The starting design was a 79-residue minibinder with two helices, directed against pyridoxamine 5'-phosphate oxidase from Streptomyces.

Target sequence, possibly a single domain of the enzyme: MYGNDGFRELDRRECLERLAAAVVGRVVFTQEALPAVLPFRFWLDRDGAVVLRTSSVSEMARAVDGAVVAFEADEVDAAAHAGWSVVVTGVASVIADAAERERLRERGPRSRVSWPGEIFVRITPELVTGRELLAGTVDGVRLSR

Starting binder sequence: SDDLEARIAELERQLERLERDFFEELRKLRERYEEAKRRGDGDAAAKALKRIKRLIIYGVVAYIEISWMIHILIVILLH

The predicted pose of the binder on its target:
Amino acid sequence: MYGNDGFRELDRRECLERLAAAVVGRVVFTQEALPAVLPFRFWLDRDGAVVLRTSSVSEMARAVDGAVVAFEADEVDAAAHAGWSVVVTGVASVIADAAERERLRERGPRSRVSWPGEIFVRITPELVTGRELLAGTVDGVRLSR
Amino acid sequence: SDDLEARIAELERQLERLERDFFEELRKLRERYEEAKRRGDGDAAAKALKRIKRLIIYGVVAYIEISWMIHILIVILLH
């Protein structure tokens, strides 16, 4: 469905398709009751959960365990006048179980670096919202130039 | 483009309203948190803090969503 400004709201399936093709996003979380934003490589679990790999000494990992966070990824293609943005909001969990860590590691990109204290954070996709802009939609809006 | 500039201006007004509403709600929640702390009500203080954290997350998300829409329109306008 298109709005008057040319942006189309994406449904959950469309949002997850965009995320599946992306590599980097940013986590929005709270630290000492203040907002924080950090970029991460990520991948998706089968249910659309966002998975991050980080260090066990990470301040982010300690701050987010059991807390509501958001994760955002986007693309902008200026030449095509197109782009999308997707936000996943939900509770983050630091994954402690060894079998679960191995399963998540195997679904993600291979790491060339052995991380002492490698841990995984999983963000449950409680809310998934997204919007996109397509070149044809922008062209229609600009016909009155 | 007058149409694109009008859409950007409308989104900028939405962002301004969002900011006003966010800081007003944050002020109210912080007052509730401080009151609970002053009276020694640990459960009420914890509840208020949880609401503050949620307000921050949802507020930043809303800001990012609107800001992204402004950003891509500006890129198109200048391109």
């Amino acid at each position: 469905m298109y709005g008057n400004d040319g942006f189309r709201e994406l449904d959950r399936r469309e949002c997850l398709e965009r995320l599946a093709a992306a590599v980097v996003g940013r986590v929005v979380f709270t630290q000492e009751a203040l907002p924080a934003v950090l970029p991460f490589r990520f991948w998706l679990d089968r249910d659309g959960a966002v998975v991050l790999r980080t260090s066990s000494v990470s301040e982010m990992a300690r701050a987010v365990d059991g807390a509501v966070v958001a994760f955002e990824a986007d693309e902008v293609d200026a030449a095509a006048h197109a782009g999308w943005s997707v936000v996943v909001t939900g509770v983050a969990s630091v994954i402690a179980d060894a079998a679960e860590r191995e399963r998540l590691r195997e679904r993600g990109p291979r790491s060339r670096v052995s991380w002492p204290g490698e841990i995984f954070v999983r963000i449950t996709p409680e809310l998934v919202t997204g919007r996109e802009l397509l070149a044809g939609t922008v062209d229609g809006v600009r016909l009155s130039r | 483009s007058d149409d694109l500039e009008a859409r950007i201006a409308e989104l900028e007004r939405q962002l301004e309203r969002l900011e006003r509403d966010f800081f007003e709600e944050l002020r109210k929640l912080r007052e509730r948190y401080e009151e609970a702390k002053r009276r020694g009500d640990g459960d009420a203080a914890a509840k208020a803090l949880k609401r503050i954290k949620r307000l921050i997350i949802y507020g930043v998300v809303a800001y990012i969503e609107i800001s992204w829409m402004i950003h891509i329109l500006i890129v198109i306008l200048l391109h």

All structures and binding outcomes described here were computed rather than measured.

Helix 2 formed nearly the whole interface. Binder Lys53, Ile56 and Ile57 gathered around target Thr30, and binder Glu65 made a salt bridge with target Arg131. Further along, binder Trp68, Met69, Ile72 and Leu73 clustered on target Phe7. Helix 1 contributed only Arg7, paired with target Asp5. Below, replaced residues belong to the binder and their contact partners to the target.

## Variant 1: M69Q + I76V

In helix 2, Met69 had rested on target Phe7 and Ile76 on His81. The predicted interface was about as good as that of the starting design, which was retained. Gln69 additionally reached target Arg131 and Val76 reached Val138, but binder Glu65 lost its salt bridge. These changes may have offset one another.

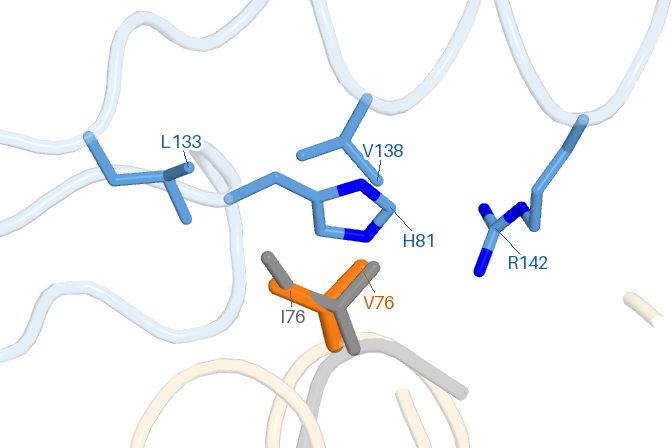
I76V near target His81, Leu133, Val138 and Arg142, with the old side chain gray, the new one orange and target residues blue. Throughout, dashed lines are the polar contacts of just the one model drawn; some don't hold up in repeat predictions, and the text doesn't count them.

## Variant 2: K53Y + M69L

Lys53 had touched target Thr30, and Met69 had touched Phe7. With both replaced, the binder was predicted to grip more loosely than the starting design. Both contacts persisted and Leu69 added target Arg131, but binder Ile56 and Ile57 left Thr30. The bulky tyrosine may have crowded them, although its effect was not isolated.

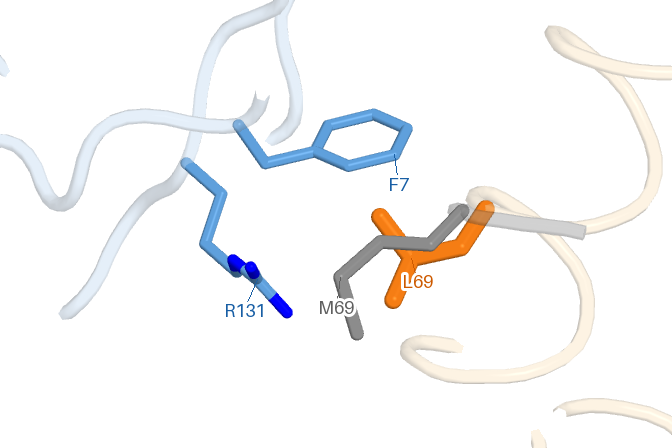
M69L with target Phe7 and Arg131.

## Variant 3: W68F + M69E

The binder was altered at Trp68, which had spanned a patch including target Phe7, Val76, Trp84 and Arg131, and at Met69, also on Phe7. Its modelled grip stayed about the same, and neither replacement was kept. The smaller Phe68 lost Val76 and Arg131. Glu69 formed a salt bridge with Arg131 but lay near the like-charged target Asp5, suggesting balanced gains and costs.

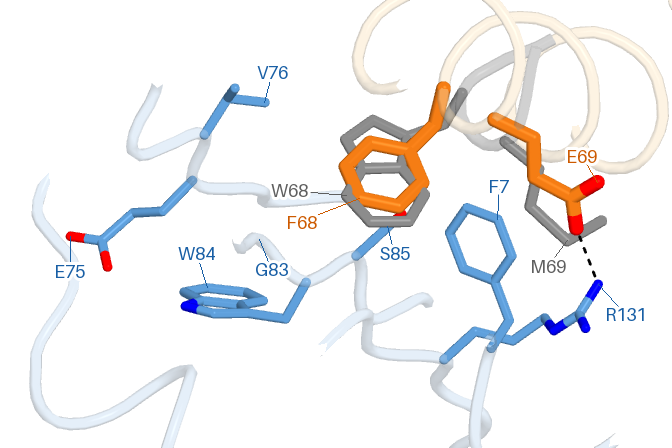
W68F + M69E among target residues including Phe7, Val76, Trp84 and Arg131.

## Variant 4: R7A + I57A

Arg7 had paired with target Asp5, while Ile57 had pressed against the strand residues Val28, Phe29, Thr30, Val68 and Val69. The pair was predicted to enhance affinity, and this variant became the best design so far. Ala7 touched target Leu143, and Ala57 retained only Val68 and Val69. Binder Leu26, Arg30 and Tyr33 now met the target loop from Ala33 to Pro35. A smaller residue at 57 may have let helix 1 settle there, though R7A could also have contributed.

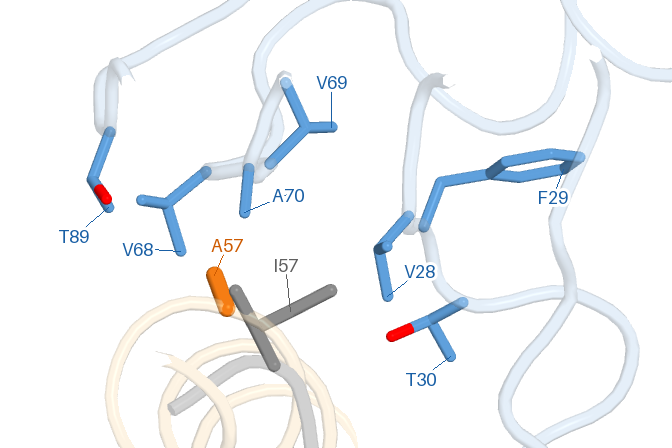
I57A facing target Val28, Phe29, Thr30, Val68 and Val69.

## Variant 5: K53Q

Lys53 had lain against target Thr30 and Ala67. Judged against the best design so far, the variant's predicted hold was firmer, and K53Q was carried forward. Gln53 kept both partners, and binder Lys50 gained a hydrogen bond to the backbone of target Gly66. A shorter, neutral side chain probably suited this uncharged patch better.

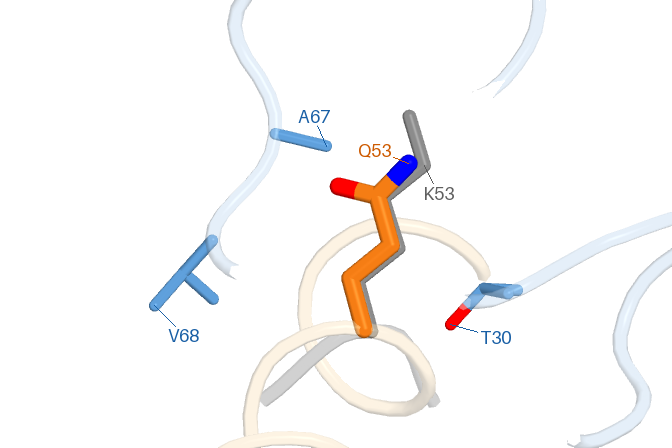
K53Q beside target Thr30, Ala67 and Val68.

## Variant 6: L49G + I56K

In helix 2, Leu49 had touched target Ala33, and Ile56 had covered Thr30, Leu34 and Pro35. If tested, this variant would be expected to fall far behind the best design so far. No reliable pose emerged, so new contacts could not be assigned. Glycine may have destabilized the helix, or lysine may have put a charge on a largely nonpolar surface.

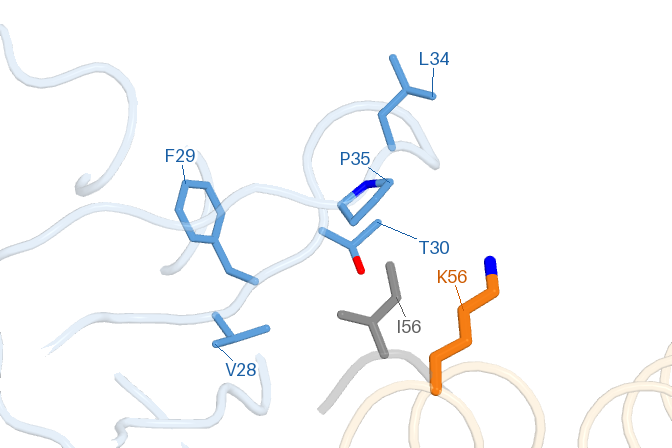
I56K with target Val28, Phe29, Thr30, Leu34 and Pro35.

## Variant 7: D3L + L73K

Asp3, in helix 1, had no consistent target partner, whereas Leu73 had leaned on Phe7. The computed interface was far worse than that of the best design so far. Leu3 remained unengaged, and Lys73 exchanged the Phe7 contact for a hydrogen bond to the backbone of target Asp5. Lost hydrophobic packing was a plausible cause, although D3L could not be excluded.

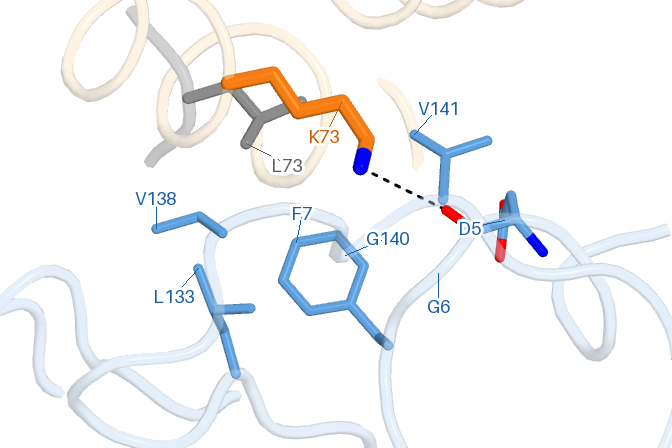
L73K near target residues including Asp5, Phe7, Leu133 and Val141.

## Variant 8: I56T + W68F

Ile56 had contacted target Thr30, Leu34 and Pro35, while Trp68 had covered its broad patch and hydrogen-bonded to Asp74. Once both were replaced, the modelled grip was looser than that of the best design so far. Thr56 hydrogen-bonded to Thr30 but lost Leu34, Phe68 lost Asp74 and Val76, and the salt bridge from binder Glu65 disappeared. The new polar contact apparently could not repay these losses.

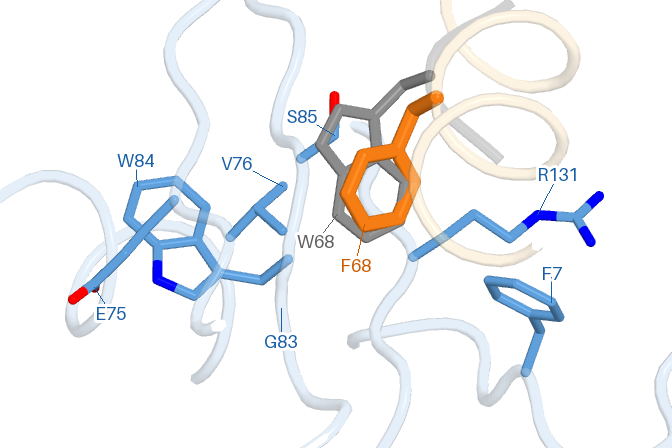
W68F against target Phe7, Val76, Gly83, Trp84 and Ser85.

## Variant 9: E12L + A57I

The binder was changed at Glu12, a helix 1 residue without a steady partner, and at Ala57, which had touched target Val68 and Val69. Its predicted grip was thereby greatly loosened. Leu12 found no partner. Ile57 regained target Val28, Phe29 and Thr30, but binder Arg30, Tyr33 and Lys50 lost contacts. This mirrored variant 4 and suggested that bulk at 57 held neighboring parts of the binder away.

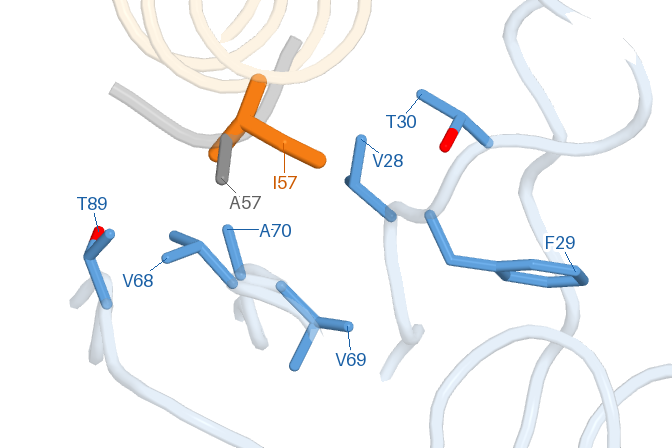
A57I facing target Val28, Phe29, Thr30, Val68 and Val69.

## Variant 10: F23W + I64L

Phe23, in helix 1, had made no lasting contact, and Ile64, in helix 2, had touched target Glu72 and Val87. Together the replacements were predicted to raise affinity over the best design so far, and both were kept. Trp23 and its binder neighbor Phe22 now met target Pro35, while Leu64 added Val28. Aromatic packing on proline and the different branching of leucine may each have helped.

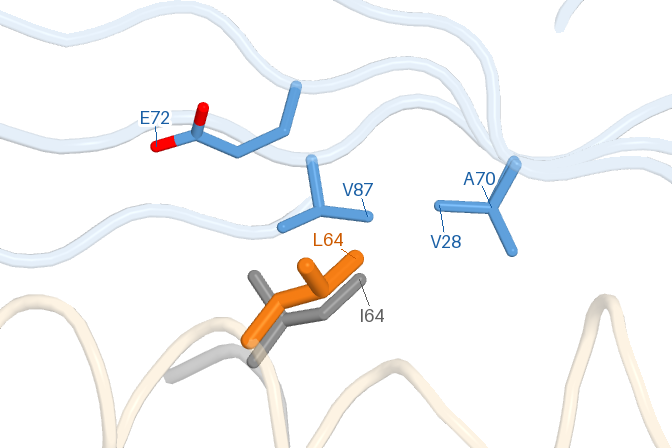
I64L with target Val28, Ala70, Glu72 and Val87.

## Variant 11: A7I + I72M

Ala7 had only grazed target Leu143, while Ile72 had nestled among Phe7, Val76, Ala82, Gly83 and Leu133. The modelled hold was neither firmer nor looser than that of the best design so far, which remained in place. Ile7 brushed target Val141, and Met72 traded Gly83 for His81. Methionine seemed to fill this hydrophobic site comparably.

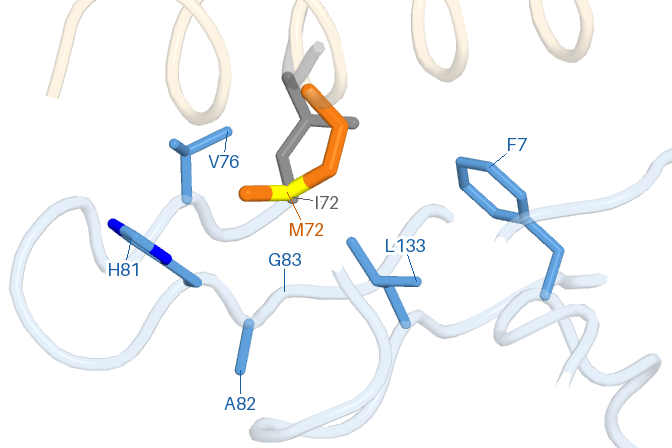
I72M among target Phe7, Val76, His81, Ala82, Gly83 and Leu133.

## Variant 12: V75L

Val75, near the end of helix 2, had touched target Val76 and Ala78. The prediction placed this variant behind the best design so far. Leu75 kept only Ala78, and binder Leu64 and Trp68 lost some packing. The longer side chain probably fitted poorly and shifted the helix.

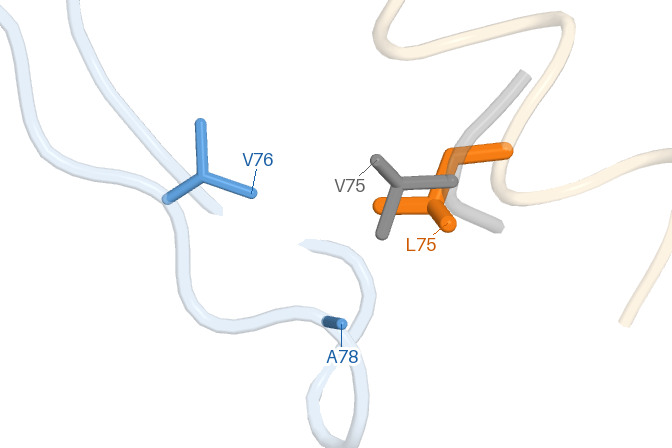
V75L beside target Val76 and Ala78.

## Variant 13: I56W + E65T

Ile56 had rested on target Thr30, Leu34 and Pro35, while Glu65 had hydrogen-bonded to Thr129 and paired with Arg131. The predicted interface was far poorer than that of the best design so far, and the binder could not be placed with confidence. Crowding by tryptophan and loss of the charge pair were both possible causes.

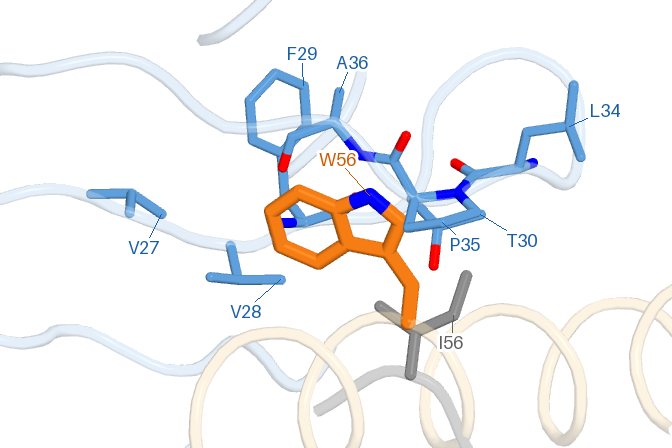
I56W laid onto the earlier design's pose, near target Val28, Thr30, Leu34 and Pro35.

## Variant 14: M69A + L73Y

Met69 and Leu73 had both lain against target Phe7. After their replacement, the binder was expected to grip far more loosely than the best design so far. Both new residues still touched Phe7, and Tyr73 added Val141 and Leu143, but binder Glu65 lost its salt bridge and binder Val61 left target Val87. Redistributing bulk around Phe7 may have disturbed the seating of helix 2.

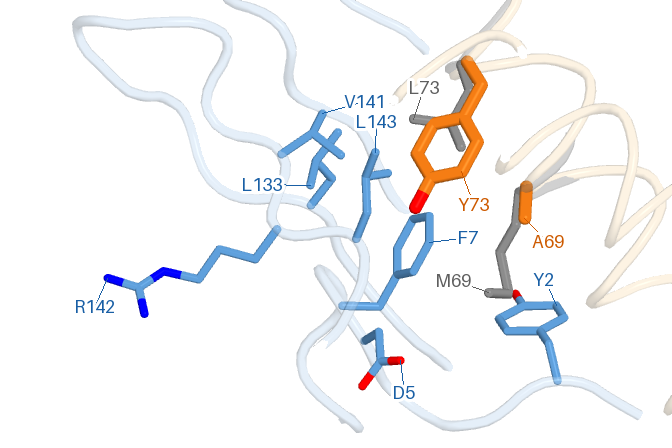
M69A + L73Y near target residues including Phe7, Leu133, Val141 and Leu143.

## Variant 15: A7L + Y33F

Helix 1 was altered at Ala7, in marginal contact with target Leu143, and at Tyr33, which had rested on target Ala33. The predicted grip was essentially unchanged, and neither replacement was adopted. Leu7 touched target Asp5 and Phe33 kept the alanine contact, suggesting that the tyrosine hydroxyl was dispensable.

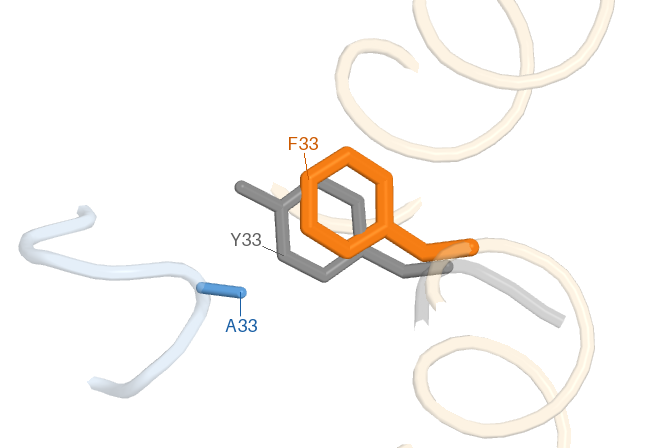
Binder Y33F beside target Ala33.

## Variant 16: L4Y + I52S

Leu4, in helix 1, had touched target Val138, and Ile52, in helix 2, had touched Ala33. Compared with the best design so far, the pair was predicted to reduce affinity. Tyr4 merely skimmed target His81. Ser52 stayed on Ala33, but binder Leu49 left it, and binder Arg30 lost its hydrogen bonds to the backbone of target Glu32 and Ala33. Weaker nonpolar packing at either replaced position may have been responsible.

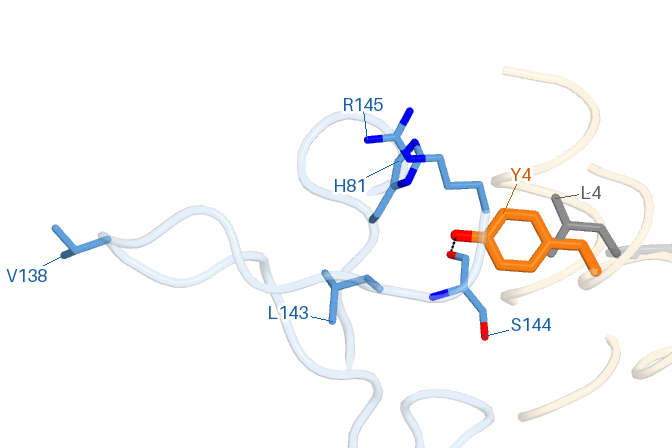
L4Y near target residues including His81, Val138 and Leu143.

## The final design and the target's preferences

The best design overall was variant 10, carrying R7A + F23W + K53Q + I57A + I64L. It was predicted to bind far better than the starting design, with a confidently modelled interface.

Final binder sequence: SDDLEAAIAELERQLERLERDFWEELRKLRERYEEAKRRGDGDAAAKALKRIQRLIAYGVVAYLEISWMIHILIVILLH

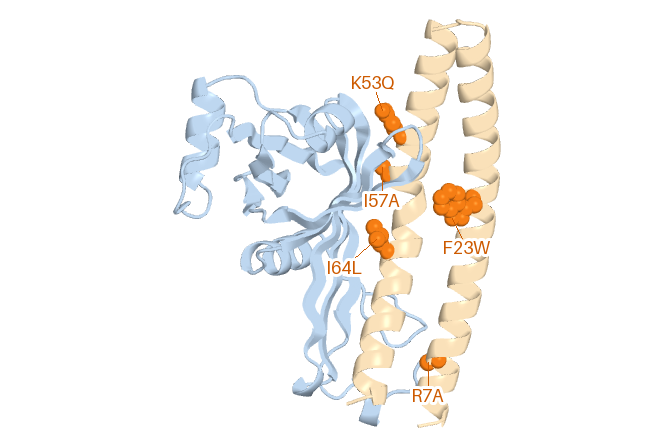
The final complex, with the target pale blue, the binder pale orange and side chains that differ from the start shown as orange spheres.

The predictions favored a largely hydrophobic helix 2 laid across the target's strands. Binder Val60, Val61 and Leu64 covered target Val28 and Val87, while binder Trp68, Met69, Ile72 and Leu73 surrounded target Phe7. Binder Glu65 supplied an acidic partner for target Arg131. Within paired replacements, position 69 tolerated glutamine or glutamate and position 72 tolerated methionine, whereas phenylalanine at 68 held level only alongside Glu69.

Fit appeared to matter more than size. The favored binder had alanine at 57, neutral glutamine at 53, isoleucine at 56 and compact valine at 75. It also engaged the target loop from Glu32 to Pro35, using aromatic residues at binder positions 22, 23 and 33, aliphatic residues at 49 and 52, and hydrogen bonds from Arg30.

The predictions argued directly against leucine at 75. With less certainty, because these replacements came in pairs, they also disfavored bulk at 53 or 57, polar, charged or oversized residues at 56, lysine or tyrosine at 73, and removal of the acid at 65 or the nonpolar side chains at 49 and 52.